Shaping a nanobody against a phage head-tail adapter protein

A tryptophan, with its broad, flat ring system, is the most distinctive residue of a site built largely from strands on the phage head-tail adapter protein from Rhodobacterales. That protein is the target here, and the binder is a nanobody (VHH).

Target sequence: MKIGNLRDLVTFQRRGATDDGYGNVTSGDWADIEIDDQPLTVWADMLERLGGEKLASGAQEASRAATIRVRRTDAVLDVTSSDRIAARGEYWNIRSIATVGRKGEVLEFLCEAGGPT

Starting nanobody: ELQLVESGGGLVQAGGSLTVSCAASGRTFSTRPLGWSRQAPGKERELVAGILVNGRAAYADSVKGRFTISRDNAKNTLYLQMNSLKPEDTAMYYCAASIGESKGGSASLADAYWGQGTQVTVSG

Here is the predicted structure of the unmutated complex.
Amino acid sequence: MKIGNLRDLVTFQRRGATDDGYGNVTSGDWADIEIDDQPLTVWADMLERLGGEKLASGAQEASRAATIRVRRTDAVLDVTSSDRIAARGEYWNIRSIATVGRKGEVLEFLCEAGGPT
Amino acid sequence: ELQLVESGGGLVQAGGSLTVSCAASGRTFSTRPLGWSRQAPGKERELVAGILVNGRAAYADSVKGRFTISRDNAKNTLYLQMNSLKPEDTAMYYCAASIGESKGGSASLADAYWGQGTQVTVSG
Repeated sequence: MKIGNLRDLVTFQRRGATDDGYGNVTSGDWADIEIDDQPLTVWADMLERLGGEKLASGAQEASRAATIRVRRTDAVLDVTSSDRIAARGEYWNIRSIATVGRKGEVLEFLCEAGGPT
Repeated sequence: ELQLVESGGGLVQAGGSLTVSCAASGRTFSTRPLGWSRQAPGKERELVAGILVNGRAAYADSVKGRFTISRDNAKNTLYLQMNSLKPEDTAMYYCAASIGESKGGSASLADAYWGQGTQVTVSG
């Protein structure tokens, strides 16, 4: 399986550790993952789930889903489901990661749109 | 109505350098992600470089380390500096501006304004 049309720029993010100035380390804010002092921003093939017609009338819509595919590289292989993806102006939680393609040349991220979680 | 006009293409020897530029008129592009694509004869169009509103850039593997994308919002101009050119870089180069505005570290060029292209020919 080959990556199709790469038309989206996406950036991978990870929660940082925060030093409170007293030697304590806590979960911090989201920050871009960096490789060689450069943000891990890559071209991607992104497909969002269409429509909401199967959602209950008048109820809050369920989280939207998307598939984000990128070329496999050592940098992207380090990404885990605790990381998130900035794409199309919002943040996407990673639910699963699969290696796909005939030679394993693609990483596919199954994602859900969401707030800070 | 955003109009994009590429310029700066031409014939260059392998190993040489060339800068192509893209001038925008009509609407501003300072709040839009921008990009360059290219299409060589008999090949699929490929995205070569993109630059986000915050200045972050990303490159295709085939040009990483040799090409630099930049923008000058005061002049509504996008640039692609191409160094160490190879014959396989021969293509029509197209400028893109995202139809949608974006914040932070992402962009989509799936819907974009495109220019007419400028030809770059690298002879070996």

All structures and binding outcomes here are computed predictions, and none comes from an experiment. Each step makes one or more replacements in the parent, the best design so far. Residues are numbered sequentially along each chain, not by an antibody scheme. The starting nanobody has no reliably predicted position on the target.

1. What does G50W/A107M, which enlarges one residue in each of the binder's CDR2 and CDR3 loops, do? Result: The pair underperforms the parent in silico. Neither design can be placed on the target with confidence, so contacts cannot explain the loss, and neither replacement can be blamed alone. Both are dropped.

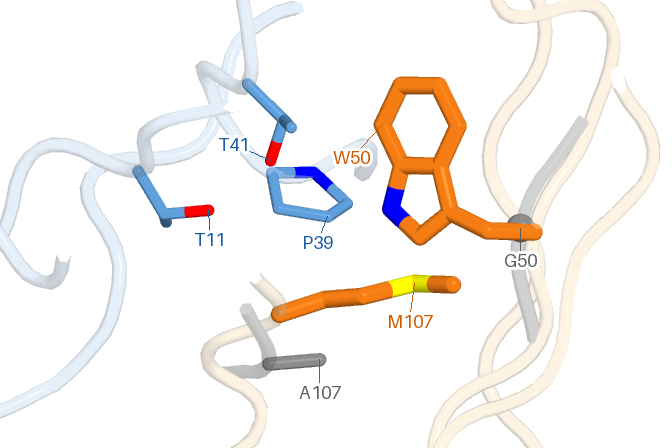
G50W/A107M near target Thr11, Pro39 and Thr41, with the old binder laid onto the new pose, old side chains in gray, new ones in orange and target residues in blue. Here and below, any dashes link polar atoms that lie close in one sampled model; the text goes by what most predictions agree on, which may be fewer bonds.

2. How does G105I, a swap of flexible glycine for branched, hydrophobic isoleucine in CDR3, fare? Result: It underperforms in silico. Isoleucine adds bulk and restricts the backbone, but with the binder's placement still uncertain, there is no telling whether either matters. The parent keeps Gly105.

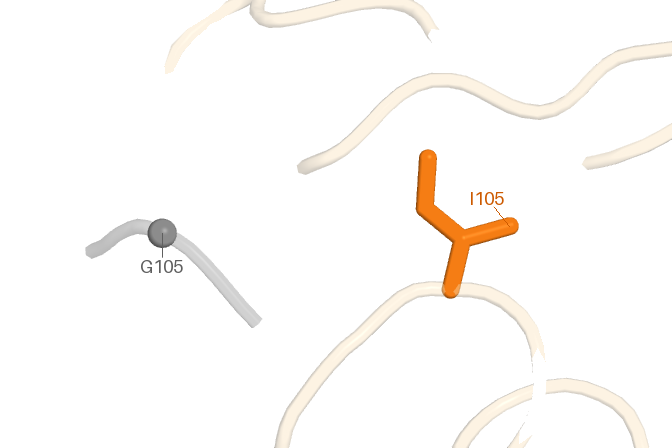
G105I in close-up, with no target residue near enough to be drawn.

3. What about R56L/S106T, which removes a positive charge from CDR2 and adds a methyl group in CDR3? Result: In silico, this variant underperforms the parent. No dependable interface emerges, and the effects of the two replacements cannot be separated. The starting sequence stays in place.

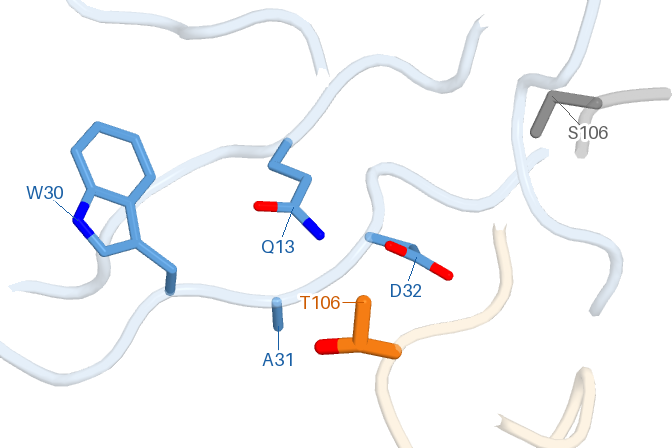
S106T with target Gln13, Trp30, Ala31 and Asp32, the old binder laid onto the new pose.

4. Does A58T, which gives a small CDR2 residue a branch and a hydroxyl, change anything? Result: The threonine version underperforms in silico and is set aside. The way the two chains meet is unresolved both before and after, leaving the cause open.

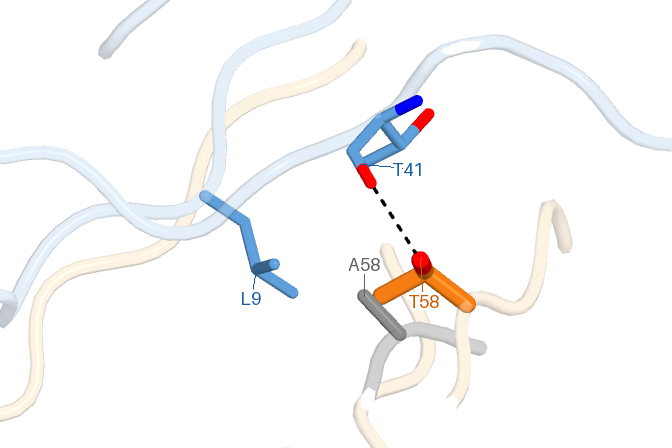
A58T beside target Leu9 and Thr41.

5. What happens with L52W, which trades a CDR2 leucine for a large aromatic ring? Result: Tryptophan underperforms leucine in silico. The extra hydrophobic surface does not settle the binder onto the target, and there are no trustworthy contacts to interpret. Binder Leu52 stays.

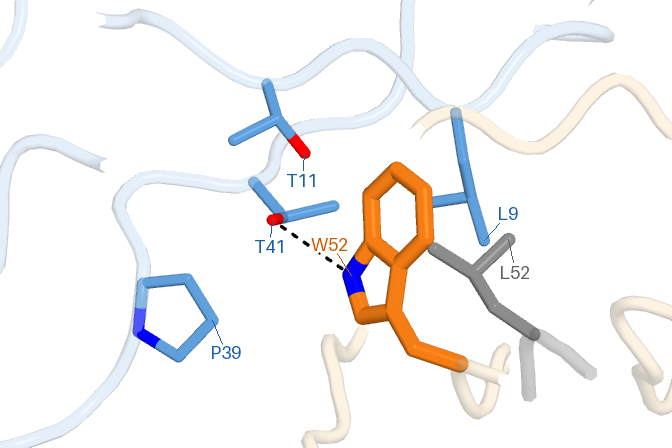
L52W with target Leu9, Thr11, Pro39 and Thr41.

6. How does R56S, which puts a short, neutral serine in place of a CDR2 arginine, compare? Result: It outperforms the parent in silico and becomes the new parent. The binder now takes up a well-defined position, with its Ser56 resting against target Pro39 and Thr41. A reasonable inference is that arginine is too long for this spot, although its charge may also play a part.

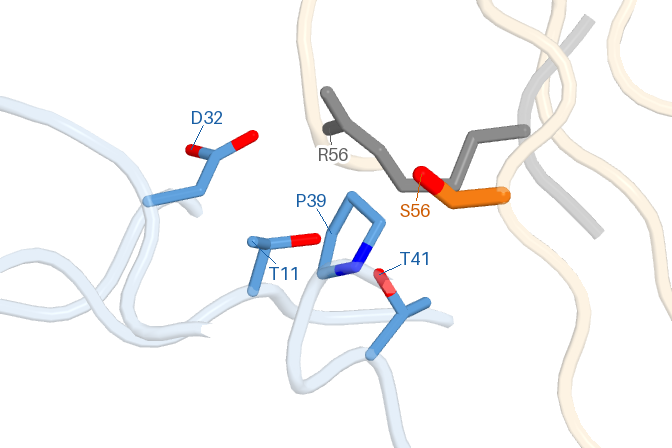
R56S with target Thr11, Asp32, Pro39 and Thr41.

7. What does S56A do by removing the hydroxyl at that same position? Result: Alanine outperforms serine in silico and is carried forward. Binder Ala56 touches the same target residues, Pro39 and Thr41, so the gain involves no new partner. The proline ring and the threonine methyl group offer nonpolar surface, which probably suits a plain methyl better than a hydroxyl that must give up water to approach.

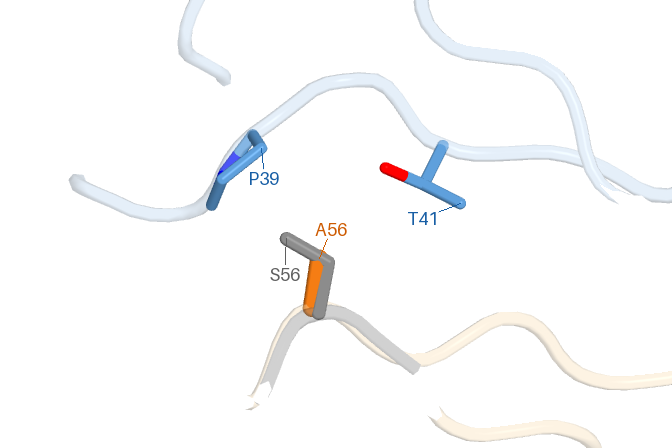
S56A next to target Pro39 and Thr41.

8. What is the effect of A110E, which introduces a negative charge in CDR3? Result: The charged variant underperforms in silico. Binder Ala110 lies against target Arg7. Glutamate keeps that contact and adds a salt bridge to target Arg88, but it also comes close to the negative charge of target Asp8. That repulsion, together with the cost of stripping water from a carboxylate, may outweigh the new attraction. The parent retains alanine.

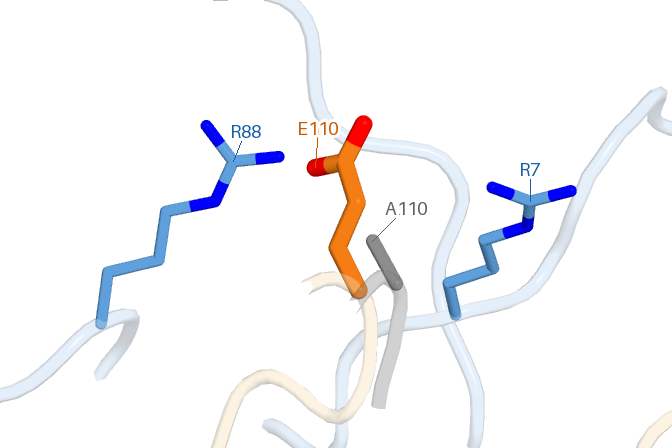
A110E with target Arg7 and Arg88.

9. How does the design respond to A107G, which takes a methyl group out of CDR3? Result: It outperforms the parent in silico, and glycine is kept. Binder Ala107 both nestles against target Leu9 and shares a backbone-to-backbone hydrogen bond with it. Gly107 retains only the hydrogen bond, and binder Lys103 also loses its contact with target Gly89. Lost contacts do not explain a gain, though glycine's flexibility may let the backbones pair with less strain.

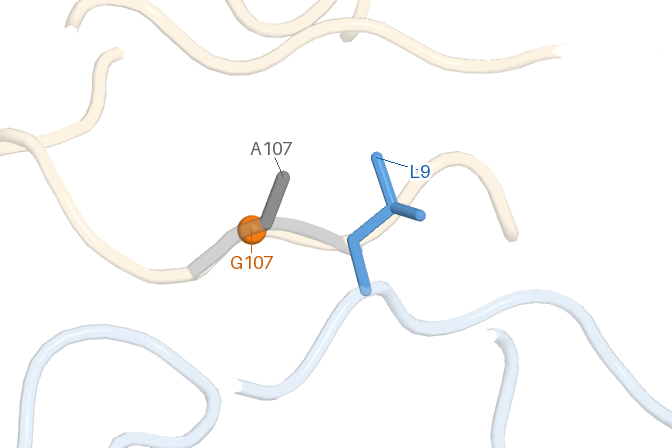
A107G beside target Leu9.

10. What comes of A56Q, which places a longer side chain with an amide tip in CDR2? Result: Glutamine underperforms in silico by a wide margin. It still touches target Pro39, exchanges alanine's packing against target Thr41 for a hydrogen bond, and reaches target Thr11 and Asp32 with further hydrogen bonds. Such bonds largely replace ones already made to water, and they may not repay the cost of confining a long side chain where a compact one fits. Binder Ala56 remains.

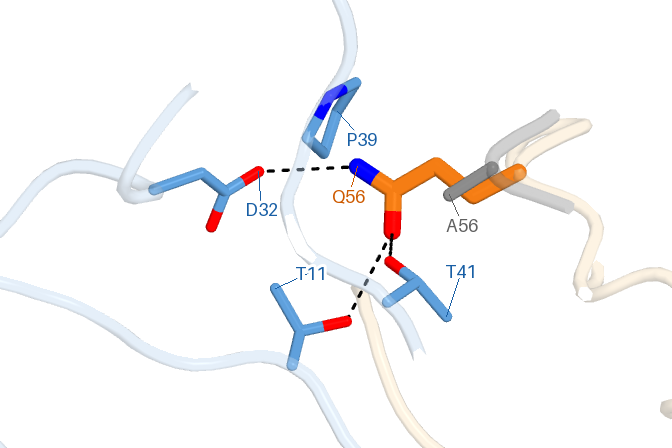
A56Q among target Thr11, Asp32, Pro39 and Thr41.

11. How does S108Q, which lengthens a polar side chain in CDR3, turn out? Result: This replacement heavily underperforms in silico and is discarded. Binder Ser108 hydrogen-bonds to target Asp8, whereas glutamine merely leans against target Asp8 and Arg88. Elsewhere, binder Lys103 regains contact with target Gly89, but binder Ala58 loses its backbone hydrogen bond to target Trp43. The longer side chain seems to shift the fit enough to disturb CDR2 as well.

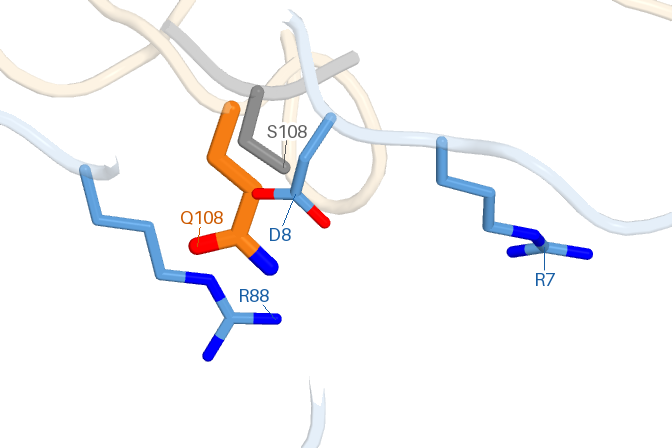
S108Q with target Arg7, Asp8 and Arg88.

12. What if L52Q/A56S makes two CDR2 positions polar at once? Result: In silico, the pair underperforms the parent by a long way. In the parent, binder Leu52 sits against target Leu9, and binder Ala56 against target Pro39 and Thr41. The variant can no longer be placed reliably and is dropped. Serine is compatible with a defined interface in step 6, which points toward the loss of the leucine-to-leucine contact, but L52Q is never tested alone.

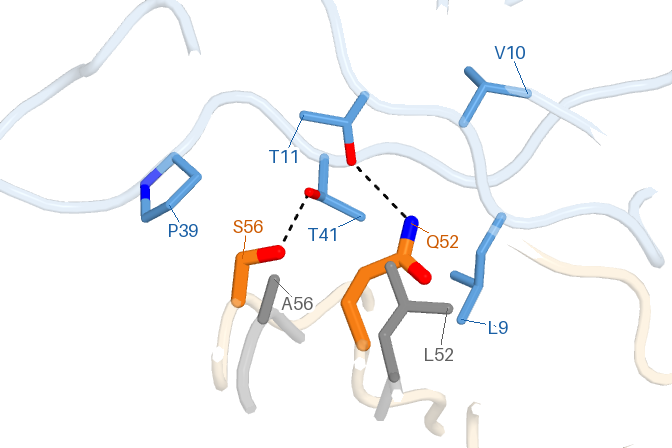
L52Q/A56S with target Leu9, Val10, Thr11, Pro39 and Thr41.

13. Where does S106E, an exchange of serine for a longer, acidic residue in CDR3, lead? Result: The variant strongly underperforms in silico, so serine stays. Binder Ser106 tucks against target Ala86 and Ala87 and hydrogen-bonds to the backbone of target Arg88 and Gly89. Glutamate preserves these interactions and adds packing against Arg88, yet binder Ala56 loses touch with target Pro39. Making room for the larger residue may displace the binder at CDR2's expense.

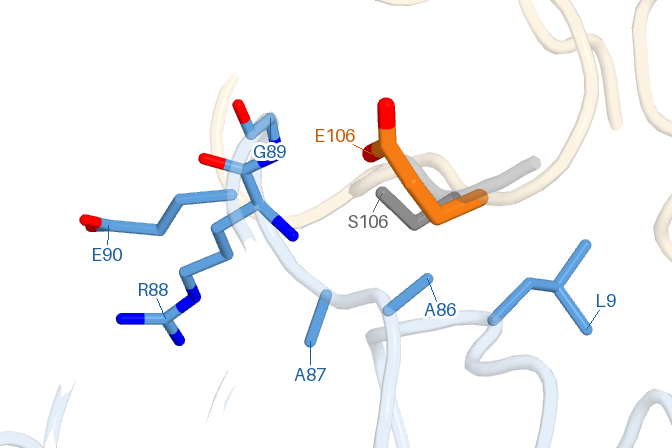
S106E with target Leu9, Ala86, Ala87, Arg88, Gly89 and Glu90.

14. What does Y59W/S108K do, with a larger aromatic ring in CDR2 and a positive charge in CDR3? Result: It underperforms sharply in silico, and neither replacement is kept. In the parent, binder Tyr59 only grazes target Trp43, while binder Ser108 hydrogen-bonds to target Asp8. The variant has no dependable placement. Lysine might pair with that aspartate, but it is long, and target Arg7 and Arg88 could repel it. The new tryptophan may also contribute.

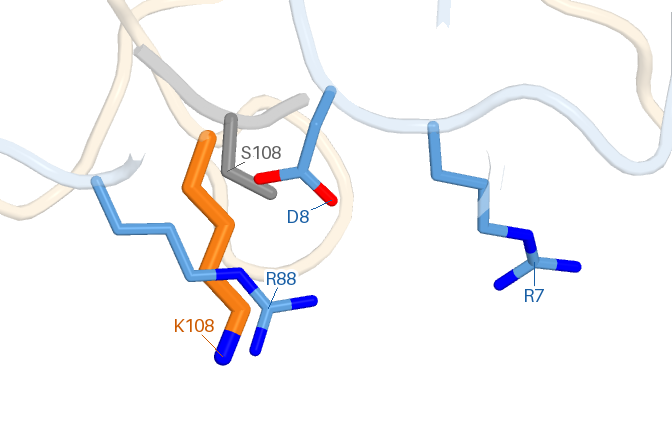
S108K near target Arg7, Asp8 and Arg88.

15. How does S106L, which puts a hydrophobic leucine into CDR3, measure up? Result: Leucine greatly underperforms serine in silico, and the parent is unchanged. The predicted arrangement of the complex becomes uncertain. Leucine might seem a match for target Ala86 and Ala87, but its side chain cannot hydrogen-bond to the backbone of target Arg88 and Gly89. Taken with step 13, this suggests that there is little room here and that the hydroxyl may matter too.

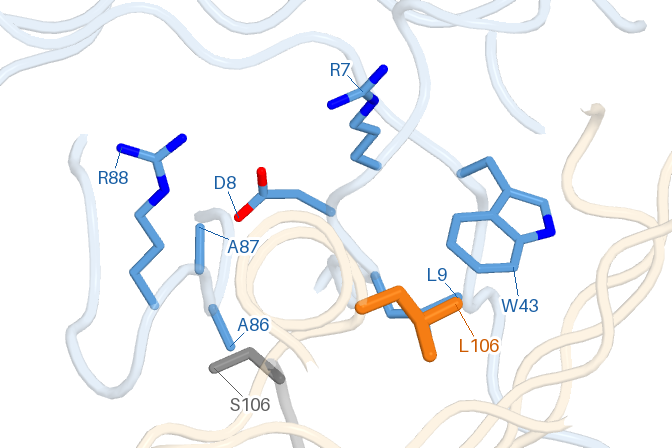
S106L laid onto the earlier design's pose, with target Arg7, Asp8, Leu9, Trp43, Ala86, Ala87 and Arg88.

16. What follows from A57T/G105H, which brings threonine into CDR2 and histidine into CDR3? Result: The pair outperforms the parent in silico, and both replacements are kept. Binder Thr57 only brushes target Thr41, as alanine does. Binder His105 preserves glycine's backbone hydrogen bond to target Thr11 and adds a hydrogen bond to target Asp32. That makes histidine the likelier contributor, though no variant isolates it. The isoleucine side chain of step 2 cannot form such a bond, but it is also tested in a different parent.

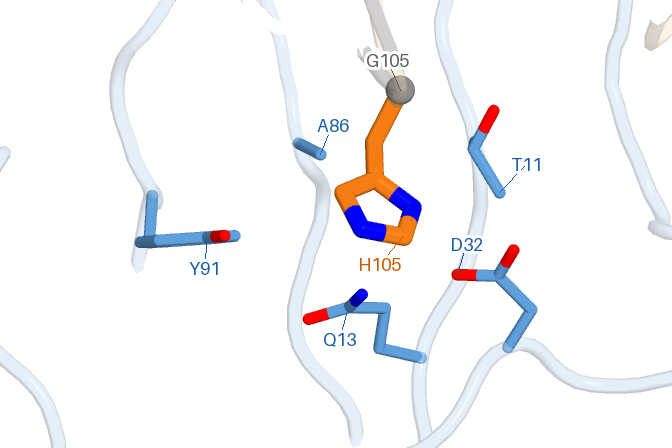
G105H with target Thr11, Gln13, Asp32, Ala86 and Tyr91.

The best design overall is the one from step 16. It differs from the starting nanobody by R56A/A57T/G105H/A107G, far outperforms it in silico, and has a confidently predicted interface.

Final nanobody: ELQLVESGGGLVQAGGSLTVSCAASGRTFSTRPLGWSRQAPGKERELVAGILVNGATAYADSVKGRFTISRDNAKNTLYLQMNSLKPEDTAMYYCAASIGESKGHSGSLADAYWGQGTQVTVSG

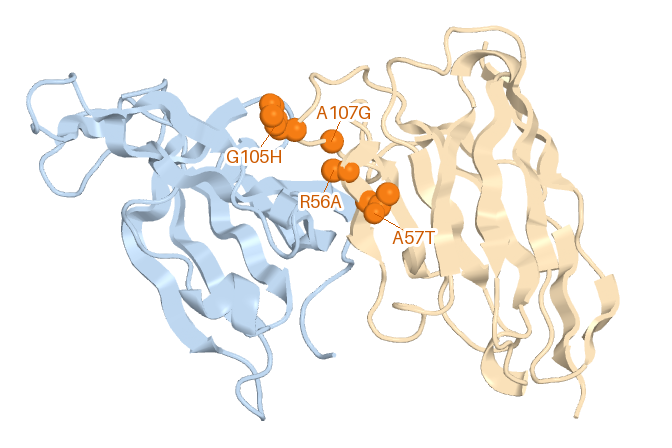
The whole final complex, with the target in pale blue, the binder in pale orange and the side chains that differ from the start as orange spheres.

So what does this target want from a binder? The predictions favor a CDR3 that lies close enough to pair backbones, with binder Gly107 bonded to target Leu9 and binder Leu109 to target Arg7. Short polar side chains suit the positions on either side of that glycine: binder Ser106 for the backbone of target Arg88 and Gly89, and binder Ser108 for target Asp8. Alanine is preferred to glutamate at binder position 110, and a histidine at 105 that reaches target Asp32 may help.

In CDR2, the predictions favor nonpolar side chains of modest size, with binder Leu52 against target Leu9 and Thr41 and little Ala56 against target Pro39 and Thr41. Target Trp43 draws together binder Ala58, Leu109 and the framework residue Leu47, while binder Asp61 forms a salt bridge with target Arg71. No step varies binder positions 47, 61 or 109, so their roles rest on the modelled structure alone.

The main things to avoid are long side chains at binder positions 56, 106 and 108, a negative charge near target Asp8, and making binder positions 52 and 56 polar together. On this surface, predicted binding tends to benefit more from a close fit of small residues than from extra contacts made by long ones.